The target is the carrier domain of GRA1, a nonribosomal peptide synthetase from the fungus Gibberella zeae. Carrier domains are small helical domains that ferry the growing peptide from one catalytic station of the synthetase to the next. The binder is an 80-residue minibinder built from helices, two of which face the target. Every structure and every outcome described here was computed by a structure prediction model, and none has been confirmed by experiment.

Target sequence: FPSSLAEQQMAKLWQEVLNTKIDIGIHDSFFRIGGDSISAMHLVSRSRAVGISLTVEQIFKNPTLQHMAAIATTFT
Starting binder sequence: SKERKELRKFYLEVLSELVSGLLRDSRKLSNWEKGQIIRLNNYLIDRLDEIAEEEDKPRLEKLKREFEKAKEQVKREAQQ

Folding the sequences together gives this model.
């Protein structure tokens, strides 16, 4: 069974931002599957829209699905 | 409009974050990371030059100056 709820939510955000339907593994890097700094900024914006706090610097320092989901915080 | 003001605020926020990061931590970043950050900062400045209002201009001009300083710092570090 693949991933936590947080990882599933993050993977969906990645797919939307990167306009892809590729199944994302927990060790896949945002930047290896087509992400760049501009799409990282879009990921920050999309994450905020669904109540997830993330920064561009955090994405660079935590580029895998597993690490990025682990450091993303929710706000309400 | 409110939507355009929120967009300008977001762009300025990201630009400020990344300029500060370069000035503070450029030696801790890979050459690839620095290149990506500079690319995004150039993109943001171009967008802000198109849409900034008079109220934004002092902050934008300050950030442009700091970004030039950060780029010179990165360049100097790469030559060592």
């Amino acid at each position: 069974f693949p991933s936590s709820l947080a990882e599933q939510q993050m993977a969906k955000l990645w797919q939307e931002v990167l306009n892809t339907k590729i199944d994302i593994g927990i060790h896949d890097s945002f930047f290896r599957i087509g992400g760049d700094s501009i799409s990282a900024m879009h990921l920050v914006s999309r994450s905020r829209a669904v109540g997830i706090s993330l920064t561009v610097e955090q994405i660079f320092k935590n580029p895998t699905l597993q690490h990025m989901a682990a450091i993303a915080t929710t706000f309400t | 409009s409110k939507e355009r003001k929120e967009l300008r605020k977001f762009y300025l926020e990201v630009l400020s974050e990344l300029v500060s990061g370069l000035l503070r931590d450029s030696r801790k970043l890979s050459n690839w990371e620095k290149g990506q950050i500079i690319r995004l900062n150039n993109y943001l400045i171009d967008r802000l030059d198109e849409i900034a209002e008079e109220e934004d201009k002092p902050r934008l001009e300050k950030l442009k100056r700091e970004f030039e300083k950060a780029k010179e710092q990165v360049k100097r570090e790469a030559q060592q």

The site on the target is a largely greasy surface with charges around it. Target residues F31, I38, M41, V44, V56 and F60 supply the nonpolar part, S37 offers hydrogen-bonding groups, D36 and E57 are acidic, and R48 is basic. In the starting design, binder helix 1 placed F10 on M41, V44, S45 and R48, Y11 on M41, and L18 on V56, while E13 formed a salt bridge with R48. Binder helix 2 placed W32 on F31 and F60, I37 on F60, L40 on S37, I38 and M41, Y43 on I38, and L44 on M41. Q36 hydrogen-bonded to S37, and R39 paired with D36. This design was the first current lead.

The first round combined E17M+L40I. The read on it was a probable loss in affinity, and a large one, so the starting design remained the lead. In helix 1, E17 had hydrogen-bonded through its side chain to the backbone of target E57, though its negative charge also lay near that residue's own. In helix 2, L40 had packed on S37, I38 and M41. The model gave no trustworthy placement for the variant, so its new contacts cannot be read. M17 cannot make the hydrogen bond that E17's carboxylate made, which may have contributed, but the two substitutions were never separated.

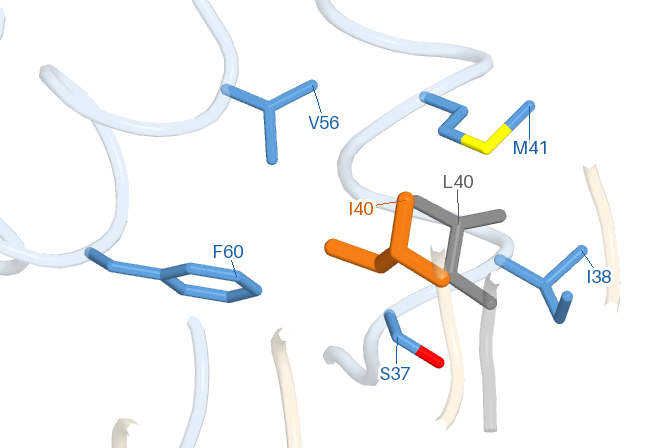
Close-up of L40I, with the old side chain in gray, the new one in orange, and target residues S37, I38, M41, V56 and F60 in blue. In every panel, a dashed line is a polar contact in that particular model; some don't hold up in repeat predictions, and the text doesn't count them.

The second round changed the same two positions to E17R+L40K. Per the model, binding moved sharply downward relative to the current lead, which was kept. R17 would bring a positive charge toward acidic E57, on paper a better match than glutamate. K40, however, would put a charge where leucine had packed on S37, I38 and M41, and that is a plausible source of trouble. With no dependable pose for the variant, the share owed to each substitution stays open.

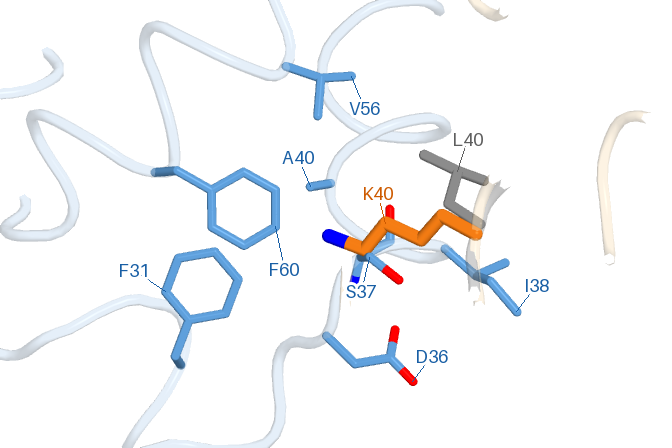
Close-up of L40K, laid onto the earlier design's pose, with target residues F31, D36, S37, I38, A40, V56 and F60.

The third round introduced E13Q+L40M. Assessed for binding to the target, this variant was predicted to bind far less strongly than the current lead, and it was set aside. E13, in helix 1, had formed a salt bridge with target R48. Glutamine is close to glutamate in size but carries no charge, so that salt bridge could not survive, a likely cost. M40 is nonpolar like the leucine it replaced, yet its effect cannot be told apart from that of Q13, and the model offered no reliable view of either side chain.

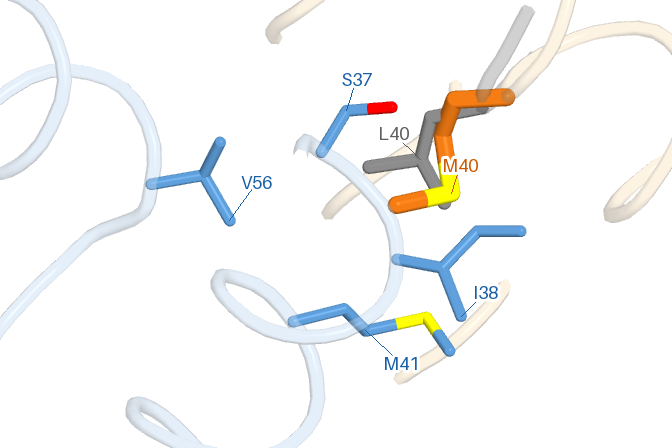
Close-up of L40M, with target residues S37, I38, M41 and V56.

The fourth round made a single substitution, V14T, in helix 1. Within the binding region of the binder, it was predicted to disfavor binding to the target, by a plain margin rather than a huge one, and the lead did not change. V14 had made only glancing contact with M41 and V56. Threonine is nearly the same size as valine but has a hydroxyl in place of a methyl, so the loss may reflect a polar group facing a nonpolar patch. The variant's pose was too uncertain to check this.

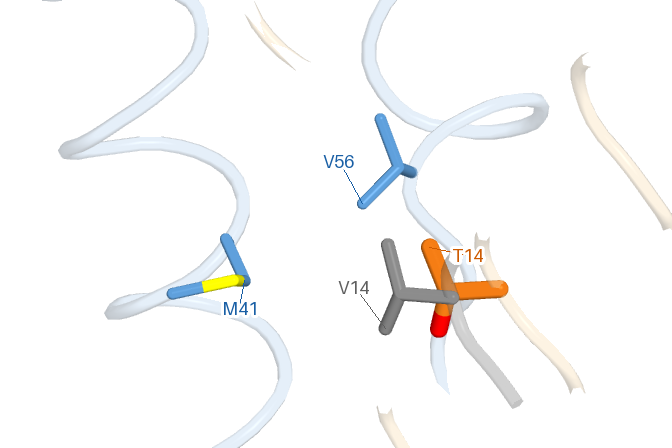
Close-up of V14T, with target residues M41 and V56.

The fifth round paired E17I+L44Y. Predicted affinity stood far below that of the current lead, so the starting design was retained. I17 removed the charge near E57 along with the side-chain hydrogen bond to that residue's backbone. In helix 2, L44 had packed on M41, and tyrosine is both larger and more polar, so it may not have fitted the same space. Either change could have done the damage, and the uncertain pose does not help to choose between them.

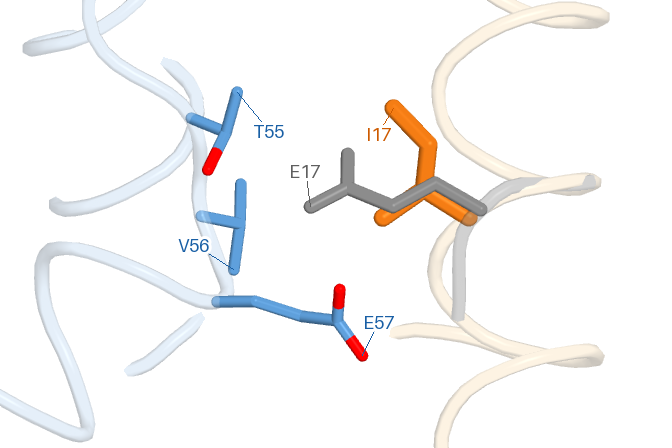
Close-up of E17I, laid onto the earlier design's pose, with target residues T55, V56 and E57.

The sixth round tested F10H alone. The read was a probable loss in affinity, plain in size, and the lead stood. F10 sits in helix 1, where it had packed on M41, V44, S45 and the side chain of R48. Histidine keeps an aromatic ring but a smaller and more polar one, which probably suits the nonpolar part of this contact less well. Because nothing else changed, the predicted loss belongs to this substitution, even though the model could not place H10 with confidence.

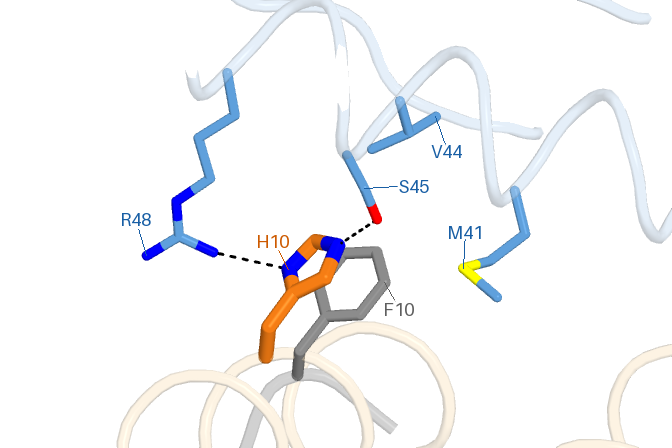
Close-up of F10H, with target residues M41, V44, S45 and R48.

The seventh round returned to that position with F10W+L40V. Per the model, binding moved steeply downward relative to the current lead, and the variant was not carried forward. W10 is aromatic like phenylalanine but bulkier, while V40 is nonpolar like leucine but shorter. One side chain may therefore have been too large for its place and the other too small to keep its packing on S37, I38 and M41. The pair was tested only together, and no convincing pose emerged.

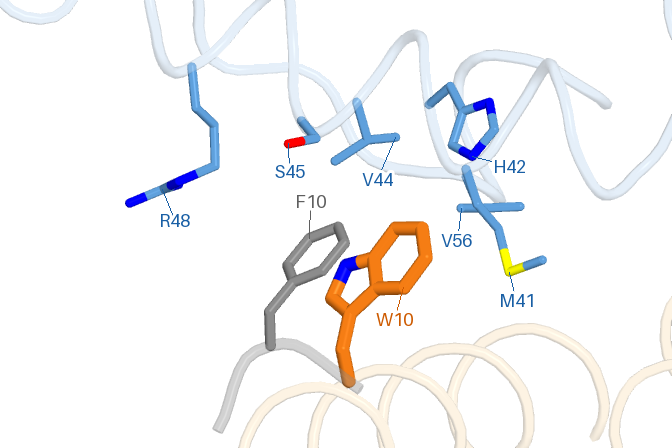
Close-up of F10W, with target residues M41, H42, V44, S45, R48 and V56.

The eighth round substituted E17D+L40M. The variant was predicted to bind the target far less strongly than the current lead, which remained the starting design. Aspartate keeps glutamate's charge on a shorter side chain, so D17 may not have reached the backbone of E57 as E17 had. M40 had already appeared beside E13Q, also with a large predicted loss. Two poor results with different partners cast some suspicion on methionine at position 40, but they do not isolate it.

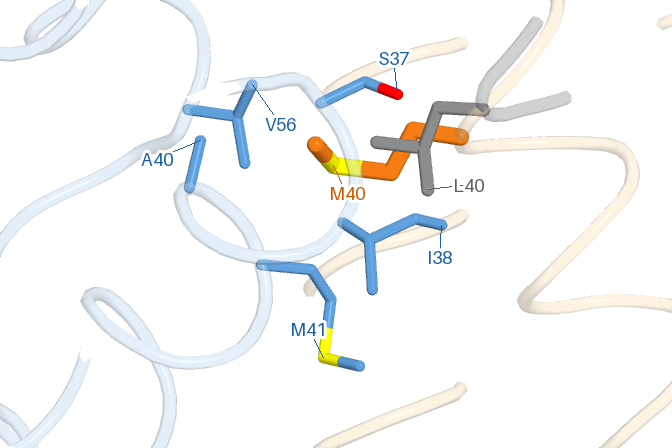
Close-up of L40M, with target residues S37, I38, A40, M41 and V56.

The ninth round joined W32F+L40T, both in helix 2. Within the binding region, the pair was predicted to disfavor binding strongly, and the lead was unchanged. W32 had packed on F31 and F60. Phenylalanine preserves the aromatic character but covers less surface, and T40 is smaller and more polar than the leucine that had packed on S37, I38 and M41. Lost nonpolar contact is a reasonable inference for the pair as a whole, though the contacts of the variant could not be resolved.

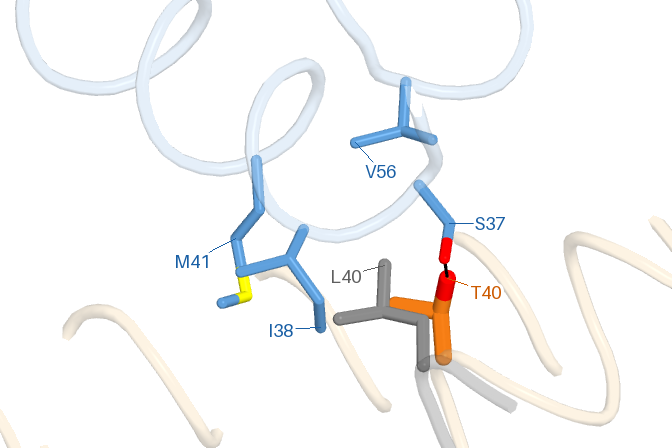
Close-up of L40T, with target residues S37, I38, M41 and V56.

The tenth round combined Q36E+R39K in helix 2. Predicted affinity stood far above that of the current lead, so this variant became the new lead. Most contacts were conserved: residue 36 still packed on S37 and F60 and still hydrogen-bonded to S37 through both its backbone and its side chain, and K39 kept the salt bridge to D36 that R39 had made. E36 did bring a negative charge close to that of D36, which would not be expected to help. Elsewhere, E17 gained a hydrogen bond to T55. These modest differences do not account for so large a gain, nor do they show which substitution mattered.

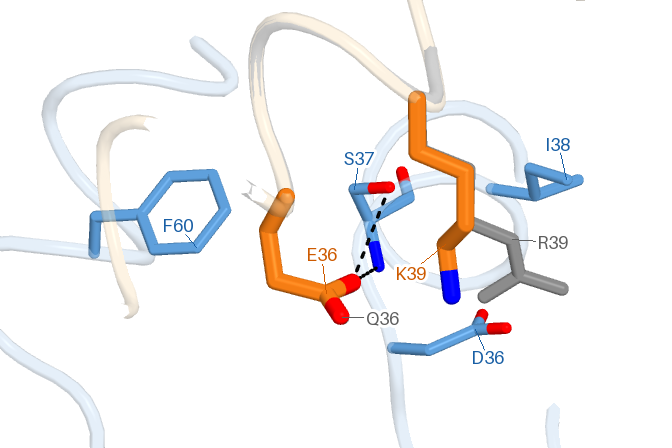
Close-up of Q36E+R39K, with target residues D36, S37, I38 and F60.

The eleventh round made L29M, in the loop between the two binding helices. The read was a probable gain in affinity, plain in size, and the variant was taken as the current lead. Neither L29 nor M29 held a steady contact with the target. The one recorded gain lay nearby in helix 2, where E33 now packed on F60. The substitution may have acted indirectly, by slightly shifting the binder, but the contacts do not establish that.

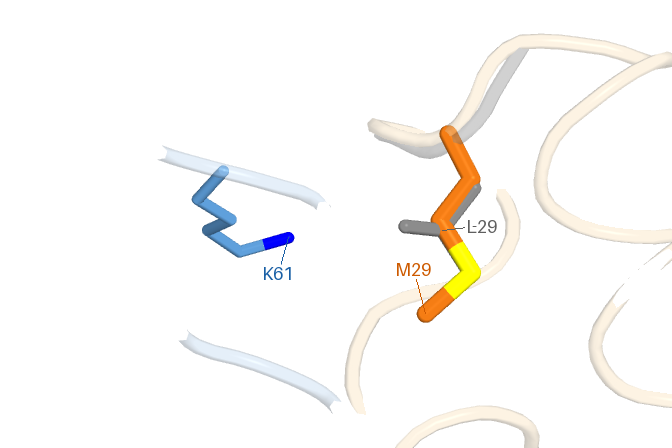
Close-up of L29M, with target residue K61.

The twelfth round combined L18A+G21W in helix 1. Per the model, binding moved clearly upward relative to the current lead, and the pair was carried forward. Something was given up: A18 no longer reached V56, and E17 lost its hydrogen bond to the backbone of E57, its packing there, and the nearness of two negative charges. In return, W21 packed on E57, F60 and K61 and hydrogen-bonded to E57, where G21 had made only slight contact. The large aromatic side chain probably repaid those losses, but L18A was not tested apart from it.

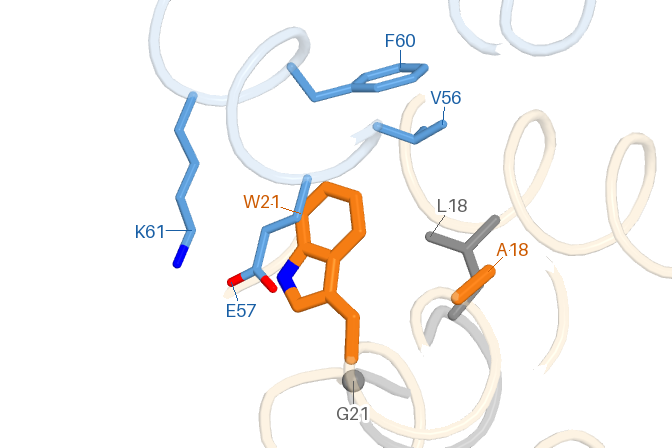
Close-up of L18A+G21W, with target residues V56, E57, F60 and K61.

The thirteenth round introduced V14R+L40N. The variant was predicted to bind far less strongly than the current lead, and it was dropped. By this stage V14 packed on M41, and L40 packed on V56 as well as S37, I38 and M41. R14 would bring a charge, and N40 a polar amide, into mostly nonpolar surroundings, which likely explains at least part of the loss. The model reached no firm pose, and the two effects remain entangled.

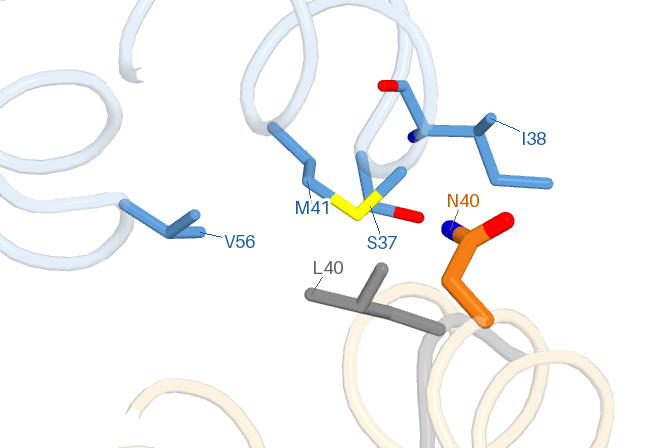
Close-up of L40N, laid onto the earlier design's pose, with target residues S37, I38, M41 and V56.

The fourteenth round changed Y11M in helix 1. Within the binding region, it was predicted to have a neutral influence on binding, and the existing lead was kept. Y11 had packed on M41, whereas M11 held no steady contact with the target. That this cost nothing noticeable suggests that the tyrosine contributed little, perhaps because F10, V14, L40, Y43 and L44 also covered M41.

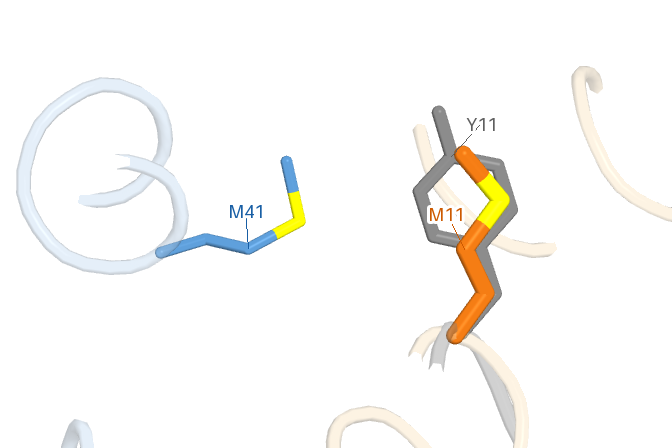
Close-up of Y11M, with target residue M41.

The fifteenth round made I37V in helix 2. Predicted affinity stood about level with that of the current lead, which was not replaced. I37 had packed on F60, and the shorter valine no longer did so steadily. F60 was still covered by W21, W32, E33 and E36 in the lead, so one small contact there was probably dispensable.

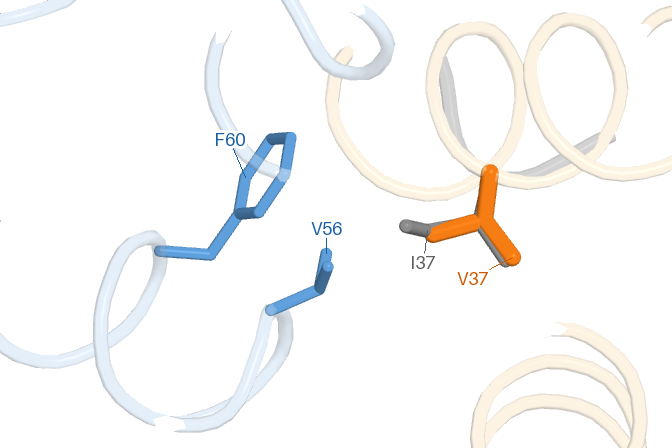
Close-up of I37V, with target residues V56 and F60.

The sixteenth round tested E36Q, restoring the glutamine of the starting design while K39 and the later substitutions stayed in place. The read was probably no real difference, and the lead kept its glutamate. Q36 made the same hydrogen bonds to S37 and the same packing on S37 and F60, without a negative charge close to D36. The shared contacts probably matter more than the charge. The result also hints that Q36E was not the main source of the tenth round's gain, although the surroundings had changed since then and R39K was never tested alone.

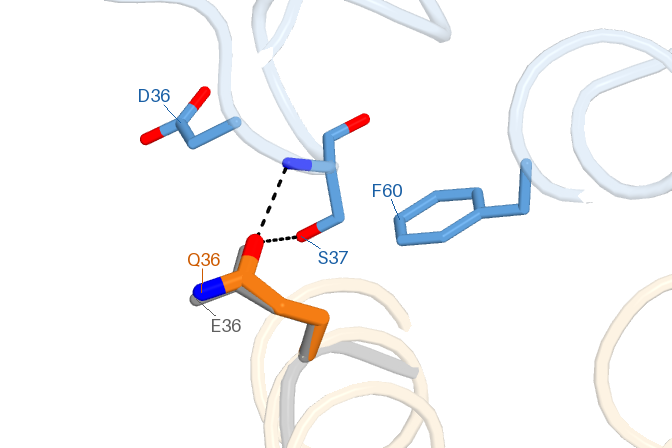
Close-up of E36Q, with target residues D36, S37 and F60.

The seventeenth round combined F10Y+L40R. Per the model, binding moved far downward relative to the current lead, and the variant was rejected. Y10 would add a hydroxyl to the ring that packed on M41, V44, S45 and R48, and R40 would place a charge where leucine met S37, I38, M41 and V56. Extra polarity at a nonpolar contact is the likeliest common thread, though neither substitution was isolated and the pose was unclear.

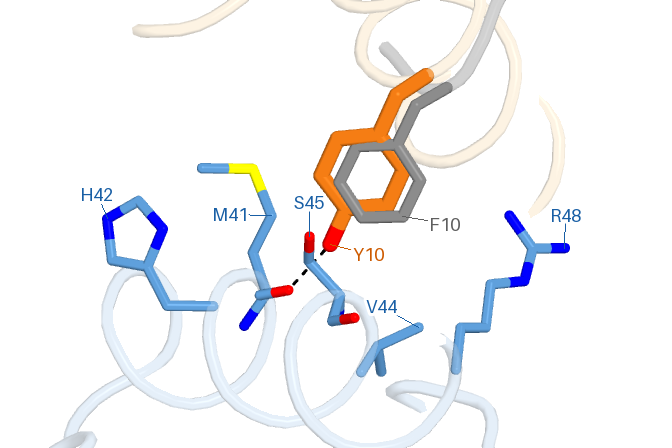
Close-up of F10Y, with target residues M41, H42, V44, S45 and R48.

The best design overall was therefore the lead set in the twelfth round, which carries L18A, G21W, L29M, Q36E and R39K. It was predicted to bind far more strongly than the starting design.

Final binder sequence: SKERKELRKFYLEVLSEAVSWLLRDSRKMSNWEKGEIIKLNNYLIDRLDEIAEEEDKPRLEKLKREFEKAKEQVKREAQQ

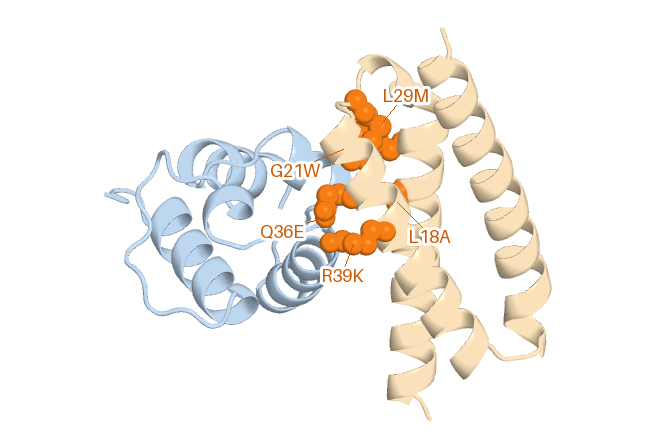
The whole final complex, with the target in pale blue, the binder in pale orange, and the side chains that differ from the start as orange spheres.

Taken together, the predictions favor a binder that covers the target's nonpolar surface closely and places its polar groups at the edges. Position 10 favors phenylalanine against M41, V44, S45 and R48: histidine alone was predicted to be worse, and tryptophan and tyrosine fared badly in pairs. Position 40 appears to favor leucine against S37, I38, M41 and V56. Isoleucine, valine, methionine, threonine, asparagine, lysine and arginine all accompanied large predicted losses, but always with a second substitution, so the case is strong only in its consistency. Position 14 favors a small nonpolar side chain, since threonine alone was unfavorable.

Around F60, the predictions favor broad aromatic cover, with W32 on one side and W21 reaching across to E57 and K61, though the benefit of W21 was seen only together with L18A. Near S37, position 36 favors a side chain that can hydrogen-bond, and glutamate and glutamine served about equally well. Position 39 favors a positive charge to pair with D36, and E13 offers a matching negative charge to R48, although its replacement was tested only in a pair. Positions 11 and 37 look tolerant of the nonpolar replacements tried. What the predictions advise against is polarity or charge in the nonpolar center, and the assumption that a similar side chain will do at position 40.